# How a nanobody engages a helix-and-strand site on a type II secretion system protein

The target is a type II secretion system protein from Loktanella sp. IMCC34160, possibly a single domain of it. Such systems export proteins from bacteria. The binder is a nanobody, and both chains are numbered sequentially from their first residue as shown.

Target sequence: MVVALMPALIGAARGPQERLRALERAEFARSFFDQAEVLGAFAATEGTYEDRFHYTLAASDQPSAGPSRFDSLVALTRLDMTVEDQVYGGRDSFTRVIAHER

Starting nanobody sequence: QVQLQESGGGTVQPGGSLKLSCSAAPELYFSAYAMGWFRQAPGQEREFVAGIVLDFGLKYYADSVKGRFTISRDNAMNAVYLQMNSVKAEDTAVYYCAALVELSRLSRPENYAYWGQGTQVTVSS

A model of the two together, with the target as the first chain:
């Protein structure tokens, strides 16, 4: 009687796919943050990109520890994003702090 | 050749509402990173009002209009809109639609290569 090695083979095959899906979510978030930073668009939002990535973005001002020359000229905005892949599953959170002119 | 066309301007009372529309040529709309609304009162520089990032629908507003104005878009119609609520006399201006085709700061009018002809909004009693 021949017994297939399906459980071990299936588990090994899913490892690369799970890594690929995580990379795709991270690449989406990176592209989003990079565009927002260049465009200067830092507002709370929610949406679904290409019927696949559902995202939420929260934007908050970072408090200053104290006065400095750069504190009066530069603002810090913290962006908190969640990304959910509605096609293949999986959910991640990402954070970026962006320095920009006041 | 007209690539951006504003409509919906007119006279509105203080506290009232008005909705502006901007129709874009399809090839411009789908090549742009963002669409923006700007305004210019007599003797003043053109000032950013609101912008929308077309890929993500990310919206950004000048502080003077936050909570009163809403930008939106309709990809099927290649259009963006500016819903103006709770208008004030200081909102009186010519309103322009513009398209950002190079990735750059969306609030700076010098970054925009394409402009509509403008539509007048007048807030008066």
């Amino acid at each position: 009687m021949v017994v297939a090695l399906m459980p071990a083979l299936i588990g090994a095959a899913r490892g690369p796919q799970e890594r690929l899906r995580a990379l795709e979510r991270a690449e989406f978030a990176r592209s989003f943050f990079d565009q927002a930073e260049v465009l200067g668009a830092f507002a709370a939002t929610e949406g679904t990109y290409e019927d696949r990535f559902h995202y939420t973005l929260a934007a908050s001002d970072q408090p200053s520890a104290g006065p400095s020359r750069f504190d009066s000229l530069v603002a810090l905005t913290r962006l908190d994003m969640t990304v959910e892949d509605q096609v293949y599953g999986g959910r991640d959170s990402f954070t970026r702090v962006i320095a920009h002119e006041r | 050749q007209v690539q951006l066309q504003e409509s919906g301007g007119g006279t509105v009372q203080p506290g009232g509402s008005l909705k502006l529309s901007c129709s874009a040529a399809p090839e411009l709309y789908f090549s742009a990173y963002a669409m923006g609304w700007f305004r210019q009162a007599p003797g003043q520089e053109r000032e950013f009002v609101a912008g929308i990032v077309l890929d993500f629908g990310l919206k950004y507003y000048a502080d003077s209009v936050k909570g009163r104005f809403t930008i939106s878009r309709d990809n099927a119609m290649n259009a963006v809109y500016l819903q103006m609520n709770s208008v004030k006399a200081e909102d009186t201006a010519v309103y322009y639609c513009a398209a950002l085709v190079e990735l750059s700061r969306l609030s700076r009018p010098e970054n925009y290569a394409y402009w509509g002809q403008g539509t007048q909004v007048t807030v008066s009693s």

All structures and binding outcomes described here were computed by models; nothing was measured in a laboratory.

The site combines a greasy helical surface (target Phe28, Phe32, Val38 and Leu39), a loop of small residues around Gly40 to Ala44, and strands carrying Thr45, Tyr49 and Tyr55. Target Glu101 adds negative charge at one edge. In the starting model, the nanobody's CDR2 placed Phe56 among Phe28, Phe32, Gln35 and Tyr49, with Val53, Leu58 and Tyr60 nearby. Its CDR3 ran along Val38 and Leu39 through Leu103, Arg105 and Leu106, while Arg108 formed a salt bridge with Glu101.

Each round below changed the reference, meaning the best design so far.

## Round 1: L58A

The effect of L58A on binding was predicted to be favorable. In CDR2, Leu58 had packed against target Phe32, Ala41 and Thr45. Ala58 kept only Phe32, but its backbone gained a hydrogen bond to Tyr55, and the backbone of neighboring Lys59 gained one to Thr45. A smaller side chain may have let CDR2 settle closer to the strands. This design became the reference.

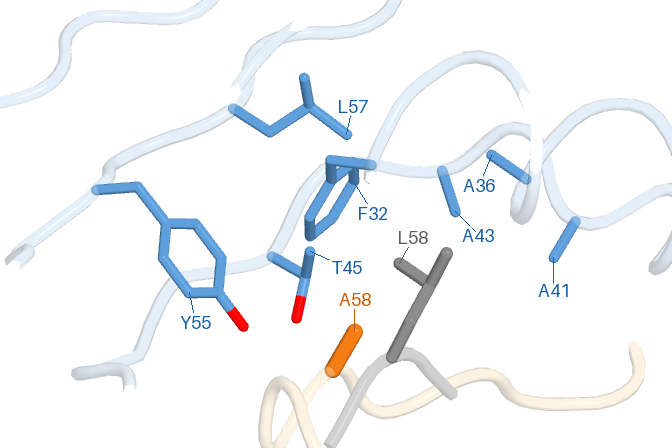
Close-up of L58A near target Phe32, Ala41, Thr45 and Tyr55, with the old side chain in gray, the new one in orange and target residues in blue. These views use one predicted model apiece and draw its polar contacts as dashes; the description keeps to bonds found in a majority of the models.

## Round 2: D55Y/S104H/R105K

Bottom line on D55Y/S104H/R105K: poorer predicted binding. In CDR2, Asp55 had made only slight contact with the target, whereas Tyr55 of the binder packed on target Tyr49 and hydrogen-bonded to it. Phe56, however, lost its own packing on Tyr49. In CDR3, Lys105 exchanged Arg105's contact with Gly40 for packing on Leu39 and a backbone hydrogen bond with Val38; His104 touched the target as lightly as Ser104 had. The new tyrosine may have competed with Phe56 for the same surface, but the three changes cannot be separated. The reference stayed.

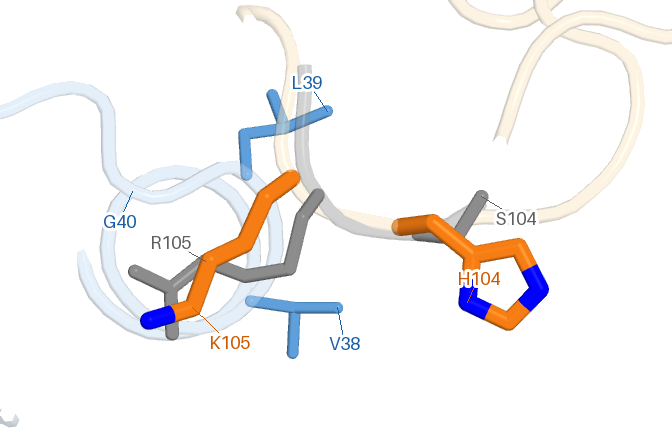
Close-up of R105K and S104H near target Val38, Leu39 and Gly40.

## Round 3: F56E/Y60D/S104D

Carrying F56E/Y60D/S104D, the modelled complex appeared far less stable than the reference. Phe56 had packed on target Phe28, Ser31, Phe32, Gln35 and Tyr49, and Tyr60 on Ala41 and Ala43; Ser104 had contributed little. The model could not place the variant reliably, so its new contacts cannot be read. Three added negative charges, one of them replacing the central aromatic ring, plausibly suited this largely greasy surface badly. The reference stayed.

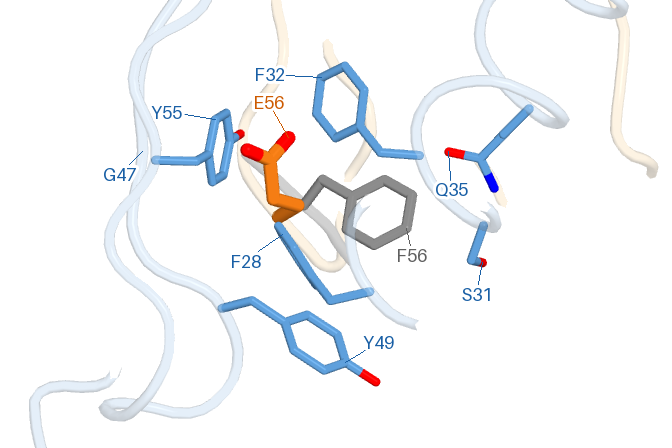
Close-up of F56E, laid onto the earlier design's pose, near target Phe28, Phe32, Gln35 and Tyr49.

## Round 4: G57S/A58P

Binding to the target was examined for the G57S/A58P variant, and the predicted result was a loss relative to the reference. Ser57, like Gly57, only grazed the target. Pro58 packed on Phe32 and Thr45, but the backbone hydrogen bond from position 58 to Tyr55 disappeared. Phe56 and Leu103 also lost their packing on Gln35. Proline's rigid backbone is a likely contributor, though the serine came with it. The reference stayed.

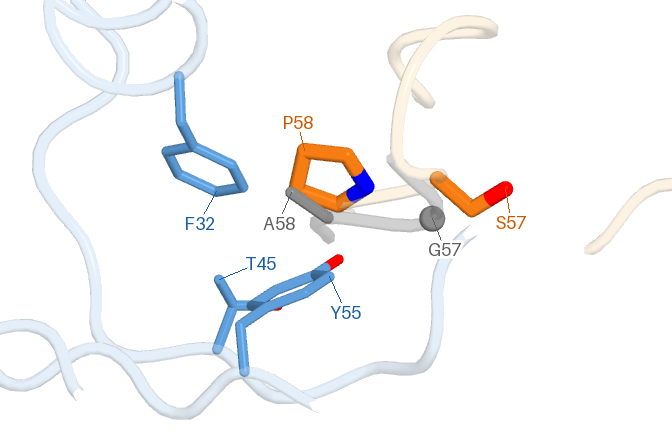
Close-up of A58P and G57S near target Phe32, Thr45 and Tyr55.

## Round 5: F56E

F56E, now on its own, was expected to weaken binding. Glu56 still reached Phe28, Phe32, Tyr49 and Tyr55 of the target and kept the backbone hydrogen bond to Tyr55, but contacts with Ser31 and Gln35 were gone. Nearby, binder Asp55 now lay close to target Glu50, which has the same charge. A charged side chain probably gains less than an aromatic one between phenylalanines. The reference stayed.

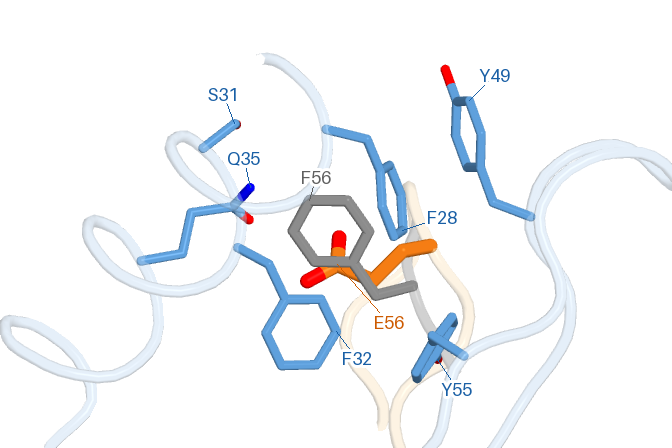
Close-up of F56E near target Phe28, Ser31, Phe32, Gln35, Tyr49 and Tyr55.

## Round 6: G57W

The effect of G57W on binding was predicted to be strongly detrimental. Gly57, in CDR2 between Phe56 and Ala58, had made slight contact with target Glu46 and Tyr55. Trp57 added only a light touch on Thr48, while Phe56 lost its packing on Tyr49. The large side chain seems to have brought bulk without useful burial, disturbing its neighbor. The reference stayed.

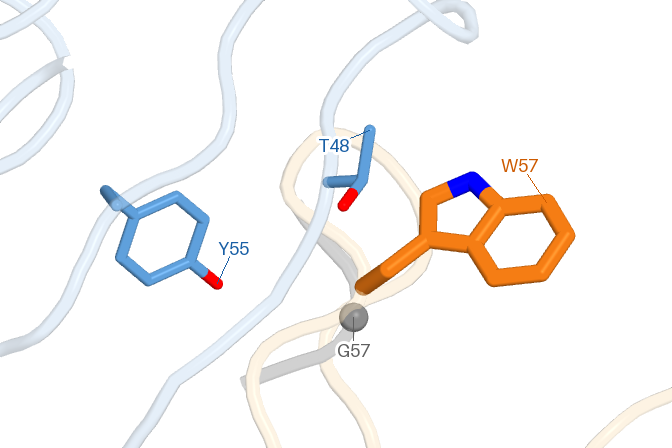
Close-up of G57W near target Thr48 and Tyr55.

## Round 7: K59R/S104G/L106F

Bottom line on K59R/S104G/L106F: improved predicted binding. Phe106 kept Leu106's backbone hydrogen bond with target Leu39 and its packing there, and extended that packing to Gly40 and Ala41. Arg59 retained the backbone hydrogen bond to Thr45, and Gly104 made the same faint contacts as Ser104. Arg105's side chain gained a hydrogen bond to the backbone of Glu101 but lost contact with Gly40, and Leu103 gave up Gln35 and Leu39. The broader aromatic surface of Phe106 is a plausible source of the gain, though no variant isolated it. This design became the reference.

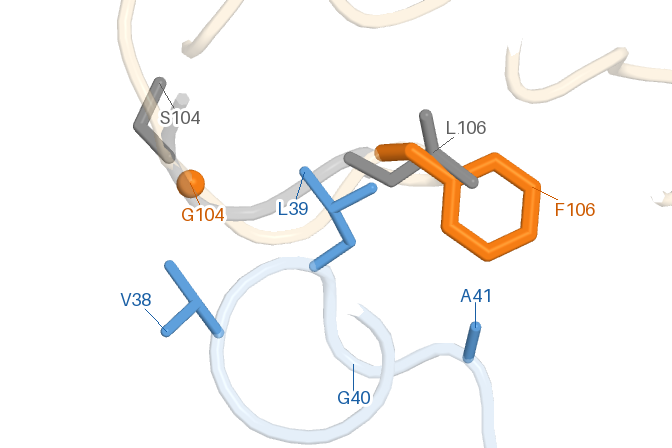
Close-up of L106F and S104G near target Val38, Leu39, Gly40 and Ala41.

## Round 8: G57L/Y60L/R105K

Carrying G57L/Y60L/R105K, the modelled complex appeared far less stable than the reference. Tyr60 had packed on target Ala41, Ala43 and Thr45, while Arg105 had packed on Leu39 and hydrogen-bonded to the backbone of Glu101. Gly57 had only brushed the site. No trustworthy placement emerged for the variant, so the contacts do not show which change mattered most. The reference stayed.

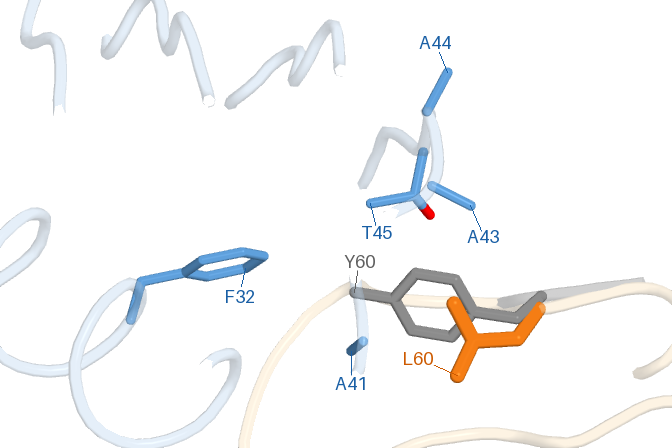
Close-up of Y60L, laid onto the earlier design's pose, near target Ala41, Ala43 and Thr45.

## Round 9: F56E/R59K

Binding to the target was examined for the F56E/R59K variant, and the predicted result was a large loss relative to the reference. Glu56 packed only on Phe32 and Tyr49, forfeiting Phe28, Ser31, Gln35 and the backbone hydrogen bond to Tyr55. Lys59 kept its backbone hydrogen bond to Thr45. As in Round 5, a charged group was probably a poor substitute for the aromatic ring. The reference stayed.

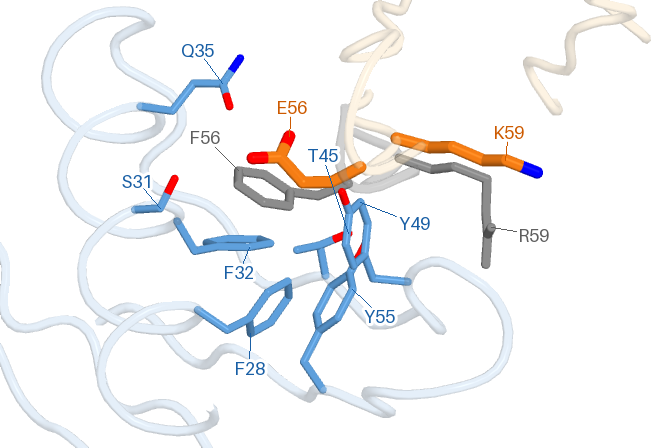
Close-up of F56E and R59K near target Phe28, Phe32, Gln35, Thr45 and Tyr55.

## Round 10: R59S/L103V/G104P

R59S/L103V/G104P was expected to weaken binding severely. Before the change, Arg59 had made a backbone hydrogen bond to Thr45, Leu103 had packed on Val38, and Gly104 had lightly touched Val38 and Leu39. The variant's pose was too uncertain to interpret. Proline at 104 may have stiffened CDR3 unhelpfully, but the other two substitutions were present as well. The reference stayed.

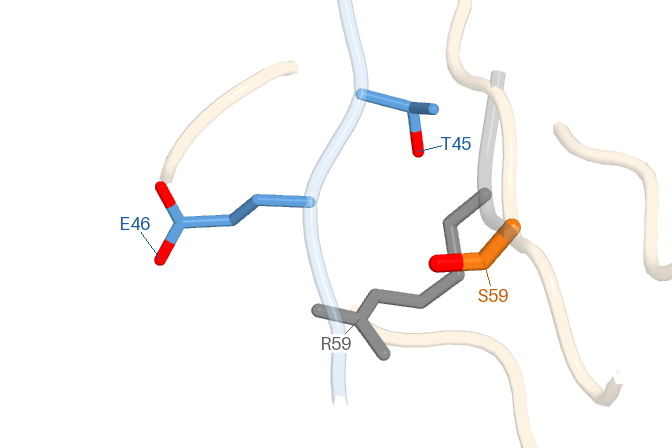
Close-up of R59S near target Thr45 and Glu46.

## Round 11: A58F/R59K/L103P

The effect of A58F/R59K/L103P on binding was predicted to be strongly detrimental. Phe58 held on to target Phe32 and Tyr55 but lost Thr45 and the backbone hydrogen bond to Tyr55. Lys59 lost its backbone hydrogen bond to Thr45, and Tyr60 its packing there. Pro103 still packed on Val38. The bulk of Phe58 may have pushed CDR2 away from the strands, although the substitutions were not tested separately. The reference stayed.

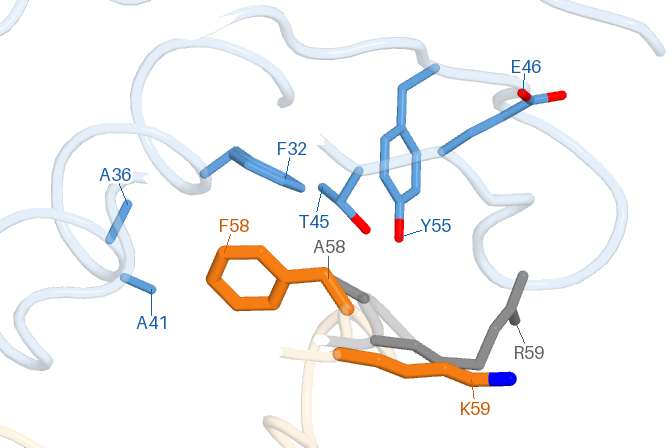
Close-up of A58F and R59K near target Phe32, Thr45 and Tyr55.

## Round 12: A58L/R59K/G104T

Bottom line on A58L/R59K/G104T: much poorer predicted binding. Ala58 had packed on Phe32, Thr45 and Tyr55 while its backbone bonded to Tyr55, and Arg59's backbone had bonded to Thr45. Gly104 had made little contact. The variant could not be positioned with confidence. The result agrees with Round 1, where leucine at 58 was the less favored choice, but cannot be assigned to that position alone. The reference stayed.

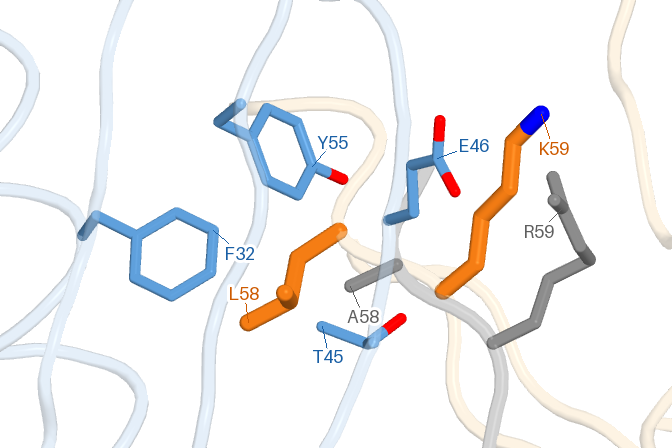
Close-up of A58L and R59K near target Phe32, Thr45 and Tyr55.

## Round 13: G104S

Carrying G104S, the modelled complex appeared about as stable as the reference. Ser104 grazed Val38 and Leu39 just as Gly104 had. Around it, Leu103 gained packing on Leu39 and Arg105 on Gly40, while Ala58 lost packing on Tyr55 and Arg105 lost its hydrogen bond to the backbone of Glu101. These small gains and losses may have offset one another. The reference stayed.

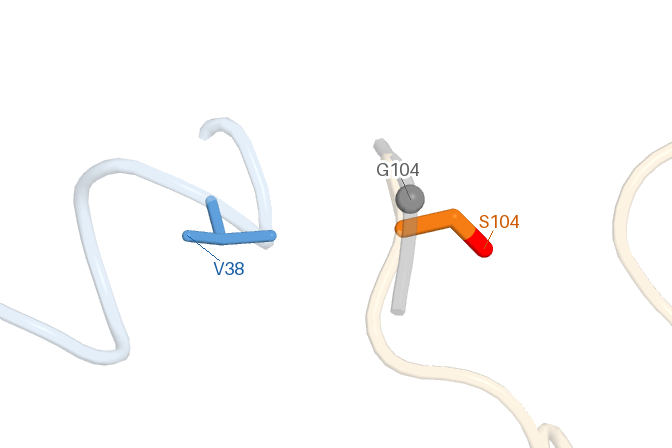
Close-up of G104S near target Val38.

## Round 14: V53G

Binding to the target was examined for the V53G variant, and the predicted result was a large loss relative to the reference. Val53, in CDR2, had packed on target Leu39. Glycine has no side chain to fill that place, and the model gave no dependable pose. Lost greasy contact, perhaps with a looser loop, is a reasonable explanation. The reference stayed.

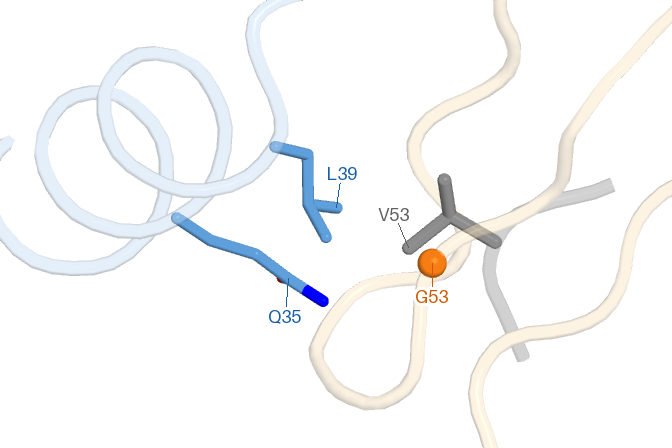
Close-up of V53G near target Gln35 and Leu39.

## Round 15: L103V/R105Y

L103V/R105Y was expected to improve binding. Val103 kept Leu103's packing on Val38. Tyr105 gave up Arg105's hydrogen bond to the backbone of Glu101, but packed on Leu39, Gly40 and Phe42. Binder Tyr33, in CDR1, also gained contact with Leu39. An aromatic side chain probably suits this greasy patch better than a charged one, though the valine arrived with it. This design became the reference.

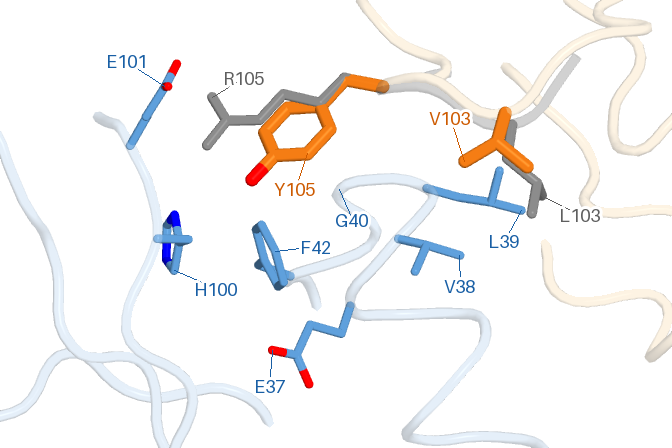
Close-up of R105Y and L103V near target Val38, Leu39, Gly40, Phe42 and Glu101.

## Round 16: A58F/Y105R/R108K

The effect of A58F/Y105R/R108K on binding was predicted to be strongly detrimental. The reference had Ala58 against Phe32 and Tyr55, Tyr105 across Leu39, Gly40 and Phe42, and Arg108 in a salt bridge with Glu101. Lysine preserves the positive charge at 108, but the variant's pose was unreliable, so whether the bridge survived is unknown. Nor can the loss be divided among the three. The reference stayed.

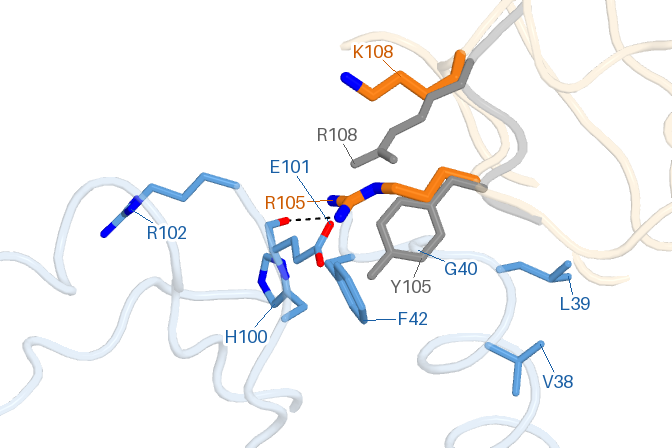
Close-up of Y105R and R108K near target Leu39, Gly40, Phe42 and Glu101.

## Round 17: V53M/G104S

Bottom line on V53M/G104S: predicted binding was essentially unaffected. Met53 still packed on Leu39 but lost Val53's contact with Gln35, which binder Asp55 picked up. Phe106 lost its packing on Leu39, and Ser104 again touched the target only lightly. Methionine is also greasy, which may be why the exchange cost little. The reference stayed.

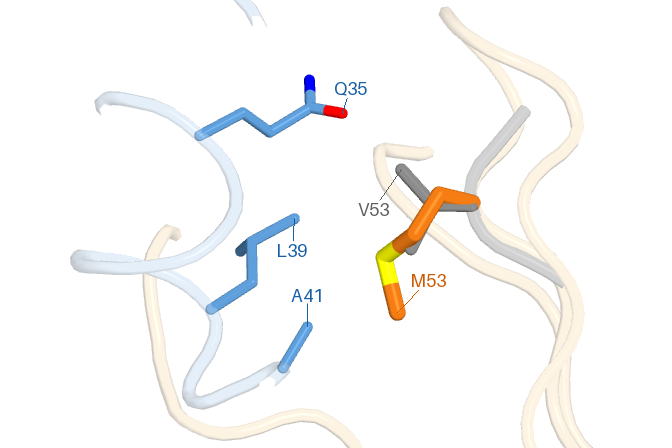
Close-up of V53M near target Gln35, Leu39 and Ala41.

## The final design

The best design was therefore the one from Round 15, carrying L58A, K59R, L103V, S104G, R105Y and L106F. It was predicted to bind far better than the starting nanobody, with a confidently modelled interface.

Final nanobody sequence: QVQLQESGGGTVQPGGSLKLSCSAAPELYFSAYAMGWFRQAPGQEREFVAGIVLDFGARYYADSVKGRFTISRDNAMNAVYLQMNSVKAEDTAVYYCAALVEVGYFSRPENYAYWGQGTQVTVSS

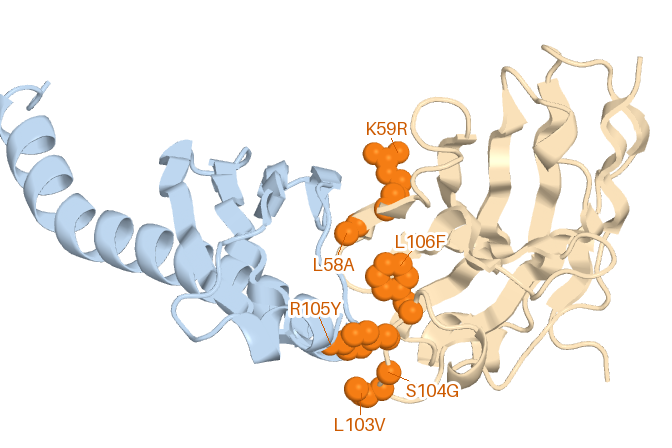
The whole final complex, with the target in pale blue, the binder in pale orange and the side chains that differ from the start as orange spheres.

## What this target wants from a binder

The predictions favor an aromatic anchor at position 56, set among target Phe28, Phe32 and Tyr49. Glutamate there was disfavored even alone. Beside it, position 57 is best left as glycine: tryptophan alone was costly, and serine and leucine appeared only in losing combinations. Position 58 favors alanine, whose backbone bonds to Tyr55. Leucine was worse in the direct comparison, while proline and phenylalanine failed only alongside other changes.

Position 53 needs a greasy side chain against Leu39. Valine served well, methionine seemed tolerated, and glycine was strongly disfavored. Tyr60 covers the small residues Ala41 and Ala43; its replacements lost, but never alone.

In CDR3, the predictions favor aromatic residues at 105 and 106 over Leu39 and Gly40, although each arrived with other substitutions. Position 103 needs modest greasy packing on Val38, which either leucine or valine can supply. Position 104 accepts glycine or serine almost equally. Arg108 is worth keeping for its salt bridge with Glu101, though its replacement was tested only in a group.

Above all, avoid putting negative charge into the greasy center or bulk where CDR2 runs close to the strands. Arginine or lysine at 59 can support the backbone bond to Thr45, but which is better remains unresolved.